# Fitting a nanobody to the charged and aromatic face of LprI

A site that mixes acidic side chains, arginines and exposed aromatic rings poses an awkward chemical problem: a binder has to cover the greasy parts without leaving the charges stripped of water and unpaired. The target here was the lysozyme inhibitor LprI N-terminal domain-containing protein from Sphingomonas, possibly just one domain of it.

Target sequence: MCRDDGLAALDRQMASVYGSAVADADDSQRYILRQTARRFYAFRDNCGSAACIAGAYRDRISEIRDIMNGDWTPPR

Starting nanobody: QVQLQESGGGLVQAGGSLRLSCAASGNTYRIYLMGWYRQAPGKERELVASITRGGITFYADSVKGRFTISRDNAKNTVYLQMNSLKPEDTAVYYCAASRRGFWLDVLSDDTDFDYWGQGTQVTVSS

This is the structural model for those sequences.
Amino acid sequence: MCRDDGLAALDRQMASVYGSAVADADDSQRYILRQTARRFYAFRDNCGSAACIAGAYRDRISEIRDIMNGDWTPPR
Amino acid sequence: QVQLQESGGGLVQAGGSLRLSCAASGNTYRIYLMGWYRQAPGKERELVASITRGGITFYADSVKGRFTISRDNAKNTVYLQMNSLKPEDTAVYYCAASRRGFWLDVLSDDTDFDYWGQGTQVTVSS
Repeated sequence: MCRDDGLAALDRQMASVYGSAVADADDSQRYILRQTARRFYAFRDNCGSAACIAGAYRDRISEIRDIMNGDWTPPR
Repeated sequence: QVQLQESGGGLVQAGGSLRLSCAASGNTYRIYLMGWYRQAPGKERELVASITRGGITFYADSVKGRFTISRDNAKNTVYLQMNSLKPEDTAVYYCAASRRGFWLDVLSDDTDFDYWGQGTQVTVSS
């Protein structure tokens, strides 16, 4: 078992939140969910530390929820 | 409407330490990015450090290794621990907050912050 059990828990949480979001999403939300997912993985894969990765997961979970609540603001 | 209140500024000898706090109140729902800027007399305001809701941090090169930003999301409060202070760190320090959540692009630009504090003076004597 990897010492990053906290990261594995965050990954499972994000996967659950994302899956529920996709199931409930309209076409516009689904498009946004997919585009923001690509951005998230690109950022995560360039993190240099477990702390960066954990922060990225926490920020992503909040982002998915904001998209579904209509509170998400596109990047400039 | 969000209000930001800084505290912890003061006069300190070079090599010393200070800890700044900034508490957000009002409609603090979904504050994503919080940070600290500083402005010395005759200079432009510059980003010192920022932190996302999820804990991702950014530091200006001039403070890396000496300053640490941290955040208590339950209290909507951000902290700046300033160690190994230099006279060049003398400035008014401003707390800032934003509702927008951008990954890489927003961590370095003060135009992305929606709310600002009044500022707290930090003076580092030689």

All structures and binding effects were computed rather than measured, and they could be mistaken. Numbering runs sequentially along each chain, not by an antibody scheme.

The site spanned a helical face, including target Phe43, Asp59, Glu63 and Asp66, and a tail running from Asp71 to Arg76. Each round began from the best design so far.

## The binder loops along the target helices

Round 1 tried Y32R/I56Q. Binder Tyr32 had hydrogen-bonded to target Asp59 and rested against it, while Ile56 lay on target Phe43, Gly55 and Ala56. Given these changes, the variant was expected to bind less well than the starting design. No reliable pose emerged. Putting a polar amide on a nonpolar patch may have hurt, but the two effects could not be separated.

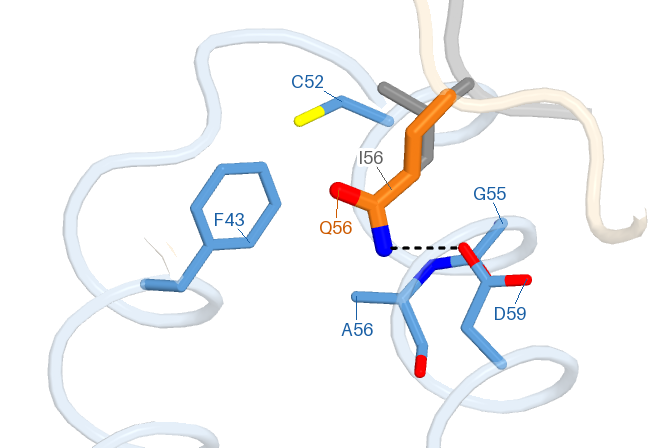
I56Q near target Phe43, Gly55, Ala56 and Asp59, with the old side chain gray, the new one orange and target residues blue. Dashes in these pictures mark polar contacts in a single prediction; only those that persist from model to model count as bonds in the text.

Round 2 tried Y32H/F102H, replacing the same tyrosine and a phenylalanine that only grazed target Pro75. With the starting design as the baseline, the pair raised predicted affinity and was kept. His32 hydrogen-bonded to target Asp66, while His102 bonded to Glu63 and leaned on Pro75. Histidine plausibly suited this acidic surface as a compact ring that can donate a hydrogen bond, though neither change could be credited alone.

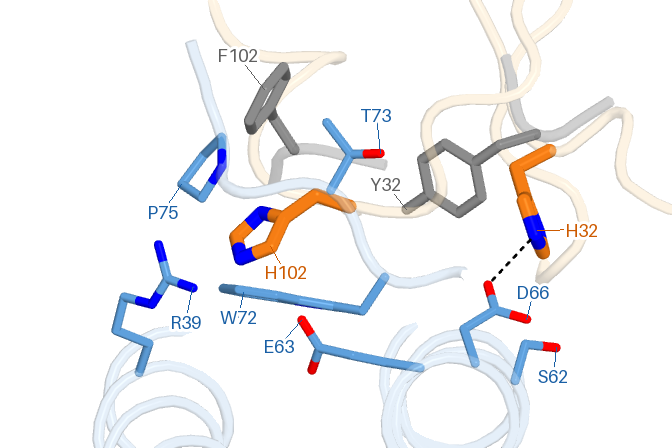
F102H and Y32H with target Glu63, Asp66, Trp72 and Pro75.

Round 3 tried R100W/H102W. Binder Arg100 had sat against the like-charged target Arg76, and His102 had its Glu63 and Pro75 contacts. Versus the best design so far, this variant was probably the weaker binder. Trp100 stayed against Arg76, and Trp102 settled on target Ala56, Asp59 and Arg60, bonding to the Asp59 backbone. Binder Trp103 lost its contact with Asp59, so the neighboring tryptophans may have competed for space.

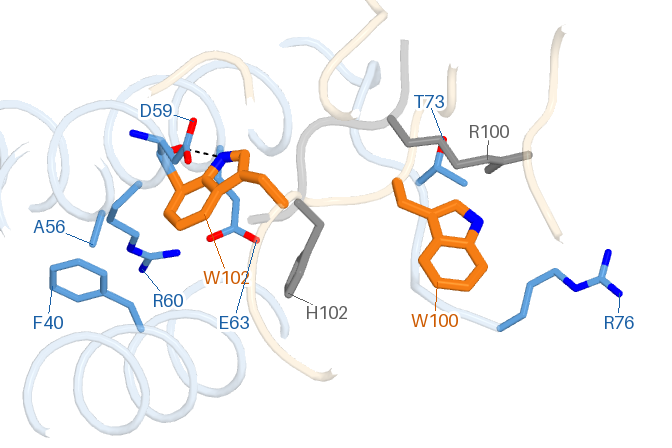
H102W and R100W with target Ala56, Asp59, Arg60, Glu63 and Arg76.

## CDR3 and the surface around target Glu63

Round 4 tried G101Y, at a glycine with no consistent target contact. Given this change, the variant was expected to surpass the best design so far, and it was carried forward. Tyr101 lay against target Glu63 and Trp72 and hydrogen-bonded to Asp66, while binder Trp103 gained contact with target Ala56. Tyrosine seemed to fit the mixed surface, with a ring to cover it and a hydroxyl for the carboxylate.

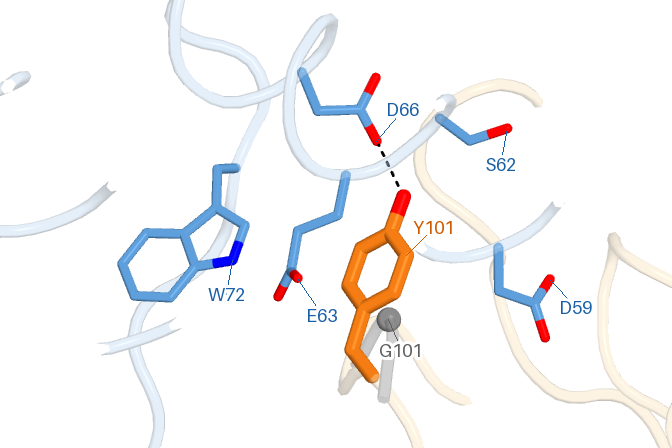
G101Y near target Glu63, Asp66 and Trp72, with the old binder laid onto the new pose.

Round 5 tried H102L/W103S. In the current model, His102 touched target Phe43 and bonded to Asp59. Trp103 nestled among target Arg39, Phe40, Phe43, Ala56, Asp59, Arg60 and Glu63, with a hydrogen bond to Glu63. Measured against the best design so far, the pair lowered predicted affinity. Both new residues merely brushed target Pro75. Binder Leu104 picked up target Ala42 and Phe43, but binder Asp112 lost a salt bridge to Arg76. Removing the large indole was the likeliest cost.

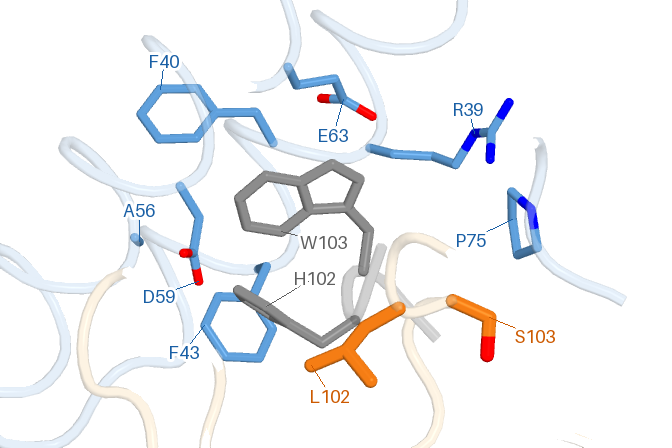
W103S and H102L with target Arg39, Phe40, Phe43, Asp59, Glu63 and Pro75.

## CDR1, CDR2 and the target tail

Round 6 tried R30Y/H32N/R99Y. Binder Arg30 had lain against target Asp71 and bonded to Thr73, His32 now rested on Asp59, and Arg99 lightly touched Thr73. Versus the best design so far, the variant was probably a much weaker binder, and it could not be placed with confidence. Losing two positive charges near an acidic site was one possible cause.

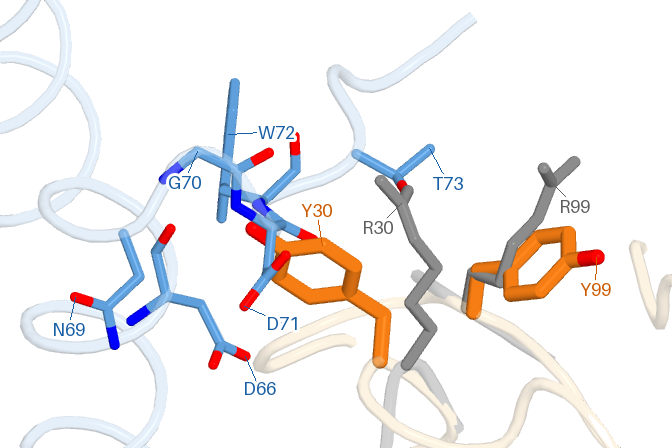
R30Y and R99Y near target Asp71, Trp72 and Thr73, with the variant laid onto the earlier design's pose.

Round 7 tried Y29F/T52I/G54N. Binder Tyr29 had touched target Asp71, Thr52 had hydrogen-bonded to Asp59, and the Gly54 backbone had bonded to target Arg58 and Asp59. The variant was expected to fall far short of the best design so far. Its binding mode was unresolved. Isoleucine lacks the hydroxyl that engaged Asp59, and asparagine might have crowded the spot where glycine approached the helix, but neither was tested alone.

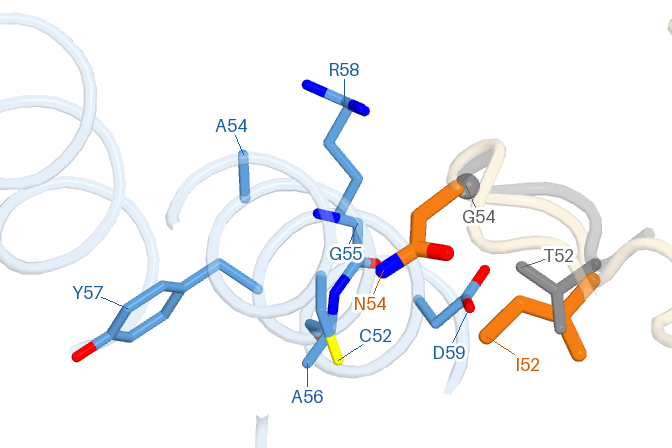
G54N and T52I near target Gly55, Arg58 and Asp59, with the variant laid onto the earlier design's pose.

## Around target Phe43 and Asp59

Round 8 tried H102L alone, removing the histidine that touched target Phe43 and bonded to Asp59. With the best design so far as the baseline, predicted affinity stayed about level, and the change was not kept. Leu102 made no lasting contact, while binder Phe58 reached target Phe43. This suggested that W103S had been the costly part of round 5.

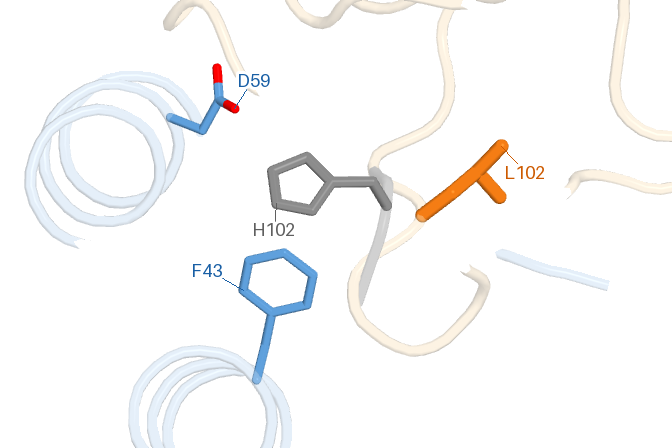
H102L beside target Phe43 and Asp59.

Round 9 tried T52S/I56V/L104G. Thr52 had bonded to target Asp59, Ile56 had covered target Phe43, Gly55 and Ala56, and Leu104 by now had no steady partner. Versus the best design so far, this was probably a much stronger binder, and all three changes were carried forward. Ser52 kept the Asp59 bond, Val56 still covered Phe43 and Gly55, and Gly104 skimmed Phe43. Binder Arg100 gained target Pro74 and Pro75, and Tyr101 closed against Asp66, although Asp112 lost its Arg76 salt bridge. Smaller side chains may have let the loops seat better, but no single change was isolated.

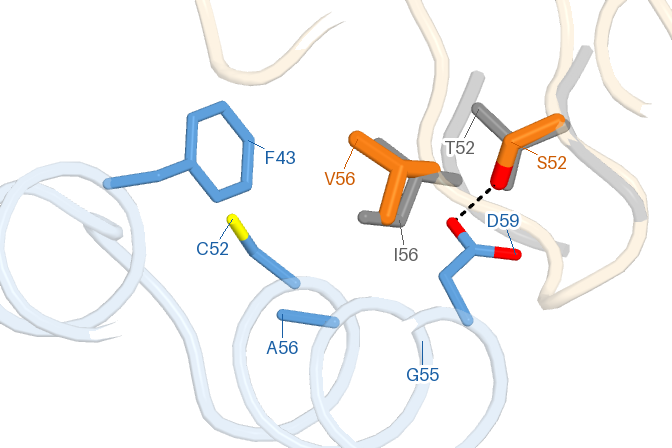
I56V and T52S with target Phe43, Gly55, Ala56 and Asp59.

Round 10 tried H102N, at a histidine that no longer held a regular target contact. Given this change, the variant was expected to bind less well than the best design so far. Asn102 just reached target Pro75, and binder Arg99 slipped off Thr73. Those small differences did not really explain the result.

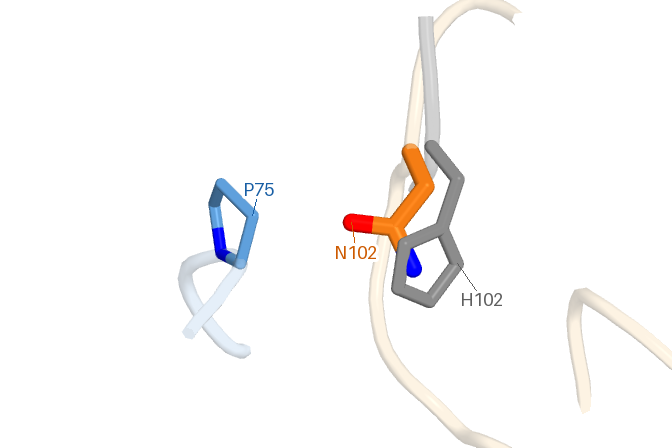
H102N beside target Pro75.

Round 11 tried S52D/V56Y/Y101S. Ser52 had bonded to target Asp59, and Val56 had lain on Phe43 and Gly55. Tyr101 had covered target Ser62, Glu63, Asp66 and Trp72, bonding to Asp66 and to the backbone of Ser62 and Glu63. Relative to the best design so far, the changes sharply lowered predicted affinity. No dependable complex was modelled. An acid facing Asp59, extra bulk at binder position 56 and the missing ring at 101 could each have contributed.

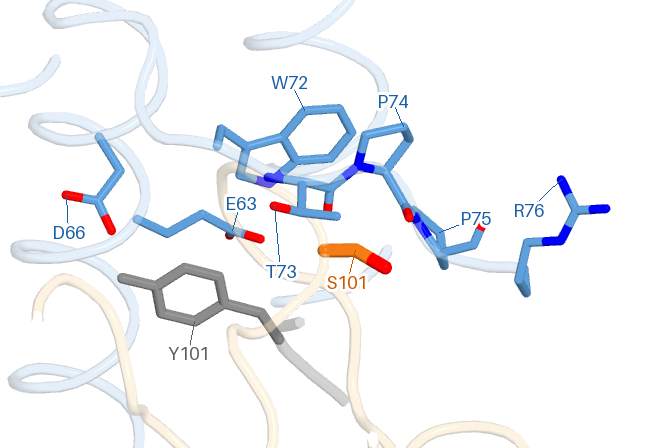
Y101S near target Glu63, Asp66 and Trp72, with the variant laid onto the earlier design's pose.

Round 12 tried S52E/R53L/R99L. Besides the Ser52 bond to target Asp59, the old residues had offered a glancing contact from Arg53 to target Asp59 and Ser62, and Arg99 resting on Thr73. Versus the best design so far, this was probably a far weaker binder. Its placement was again uncertain. Adding a carboxylate and removing two arginines plausibly worsened the electrostatic match to the acidic helix.

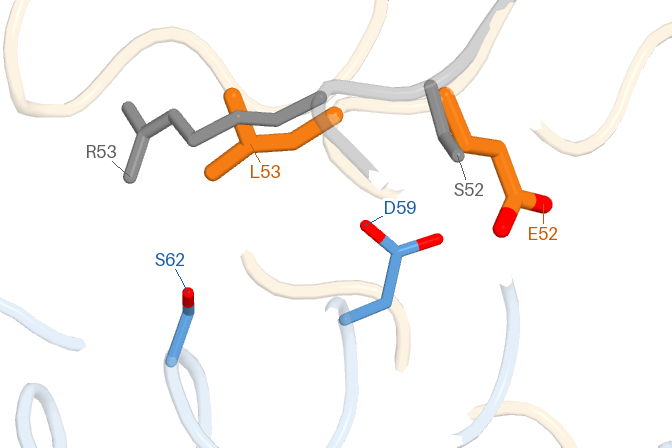
R53L and S52E near target Asp59 and Ser62, with the variant laid onto the earlier design's pose.

## The aromatic contacts

Round 13 tried H32Y/V56W/W103L. His32 had no stable contact at this stage, Val56 lay on target Phe43 and Gly55, and Trp103 filled its pocket and bonded to Glu63. Given these changes, binding was expected to be much weaker than for the best design so far. The pose shifted. Tyr32 bonded to target Asp66 and Trp56 kept the valine's partners, but Leu103 reached only target Phe40, Phe43 and Ala56. Binder His102 gained Pro75, while Arg99 and Arg100 lost contacts with the target tail. Leucine apparently served the pocket's greasy side but not its polar rim, though the other changes may have shared the blame.

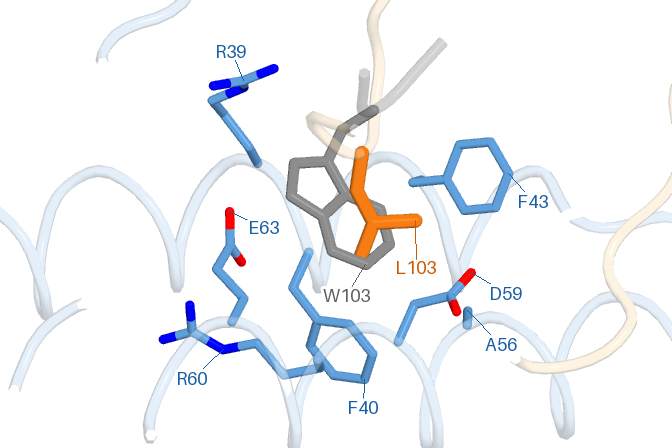
W103L among target Arg39, Phe40, Phe43, Ala56, Arg60 and Glu63.

Round 14 tried Y101L, replacing the ring that spanned target Ser62, Glu63, Asp66 and Trp72. With the best design so far as the baseline, this lowered predicted affinity. Leu101 touched target Asp59 and Glu63, with none of the tyrosine's hydrogen bonds. Binder Arg30 and Val56 gained contacts, while Arg99 and Arg100 lost some. Together with round 4, this suggested that the position needed tyrosine's reach and hydroxyl, beyond simple hydrophobic bulk.

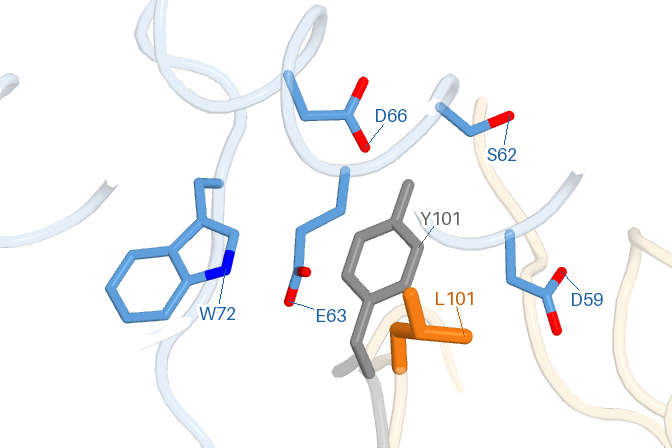
Y101L with target Asp59, Ser62, Glu63, Asp66 and Trp72.

## The CDR2 strands and the CDR3 flank

Round 15 tried T111G, at a threonine that scarcely met target Arg76. Versus the best design so far, the variant was probably an equally good binder, and it was not adopted. The Gly111 backbone bonded to Arg76, while binder Arg99 left target Thr73 and Arg100 left Pro74. The gain and losses may have cancelled.

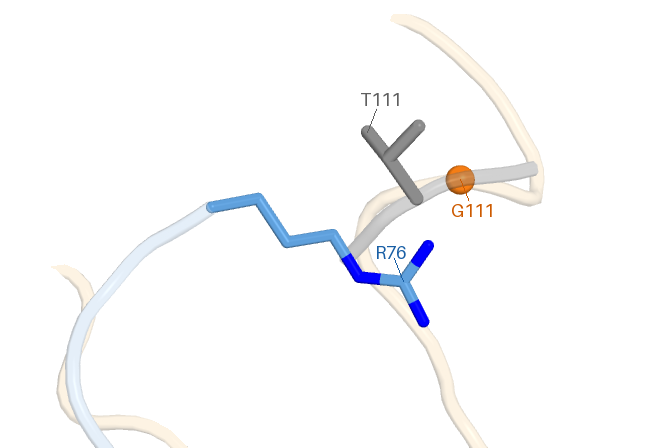
T111G beside target Arg76.

Round 16 tried S52K, at the serine bonded to target Asp59. Given this change, the variant was expected to bind far more weakly than the best design so far. Lys52 only brushed target Phe43 and Asp59, forming no salt bridge. Binder Val56 gained target Cys52, while Arg99 and Arg100 lost tail contacts. Opposite charge was apparently not enough, probably because lysine was too long for a spot suited to a short hydroxyl.

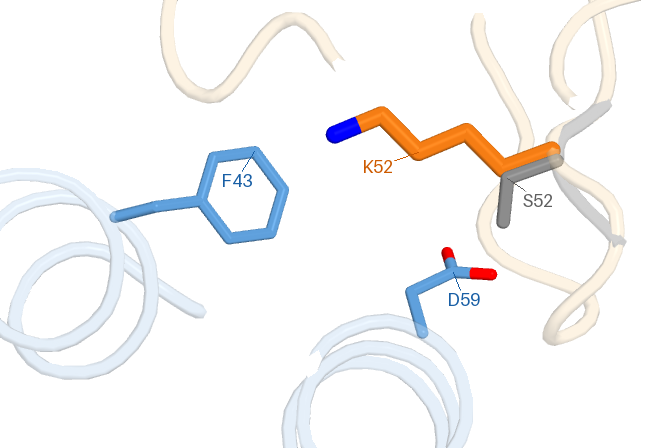
S52K beside target Phe43 and Asp59.

Round 17 tried F58Y, at a binder phenylalanine with no persistent target contact. Against the best design so far, predicted affinity stayed about at baseline, so phenylalanine remained. Tyr58 found no partner either, and its hydroxyl presumably stayed in solvent.

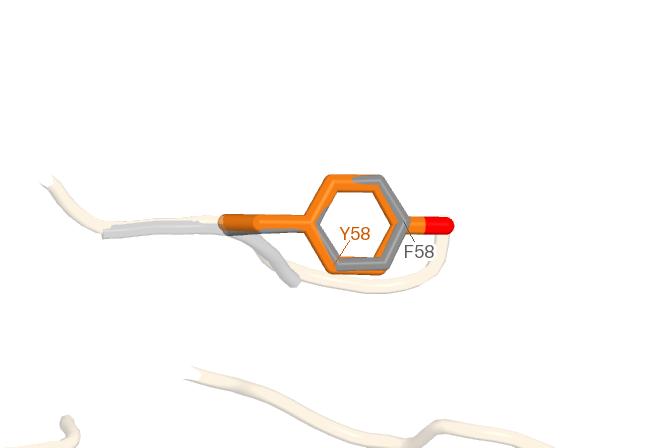
F58Y, with no target residue near enough to be drawn.

Round 18 tried H102N/D112F. His102 had no steady contact, and Asp112 only skirted target Arg76. Versus the best design so far, the variant probably bound about equally well, and it was not kept. Neither new residue engaged the target, while binder Arg30 gained Asp71 and Arg99 lost Thr73. The contacts did not explain why H102N was tolerated here but not alone.

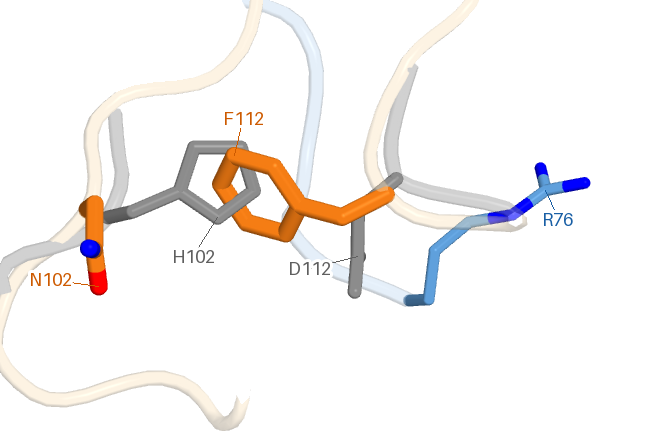
D112F and H102N, with target Arg76.

## What this target wants

The overall best design came from round 9 and carried Y32H/T52S/I56V/G101Y/F102H/L104G. It had a confidently modelled interface and was predicted to bind far better than the start.

Final sequence: QVQLQESGGGLVQAGGSLRLSCAASGNTYRIHLMGWYRQAPGKERELVASISRGGVTFYADSVKGRFTISRDNAKNTVYLQMNSLKPEDTAVYYCAASRRYHWGDVLSDDTDFDYWGQGTQVTVSS

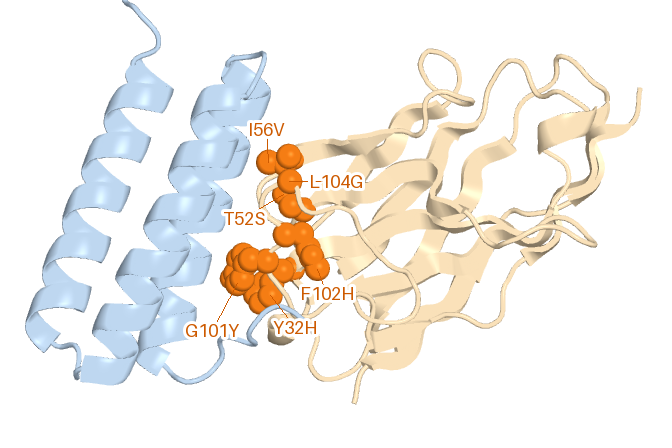
The whole final complex, with the target pale blue, the binder pale orange and side chains that differ from the start as orange spheres.

The predictions favored two aromatic anchors in CDR3, each able to hydrogen-bond. Tyr101 covered the surface from target Ser62 to Trp72 and bonded to Asp66. Trp103 filled the pocket beside target Phe40 and Phe43 and bonded to Glu63, although the evidence for it came only from combined changes.

In CDR2, they favored a compact surface: a short hydroxyl at binder position 52 for target Asp59, Gly54 with its backbone against the helix, and a modest aliphatic residue at 56 over target Phe43 and Gly55. At the edges, binder Arg99 and Arg100 lay along the target tail, and Asp105 formed a salt bridge with target Arg39. Binder positions 58 and 111 tolerated the changes tried, while 102 depended on the residue and its context.

The predictions argued against lysine at binder position 52 and leucine at 101. Less directly, they disfavored acids facing target Asp59, large rings at binder position 56, shrinking Trp103 and stripping several arginines at once.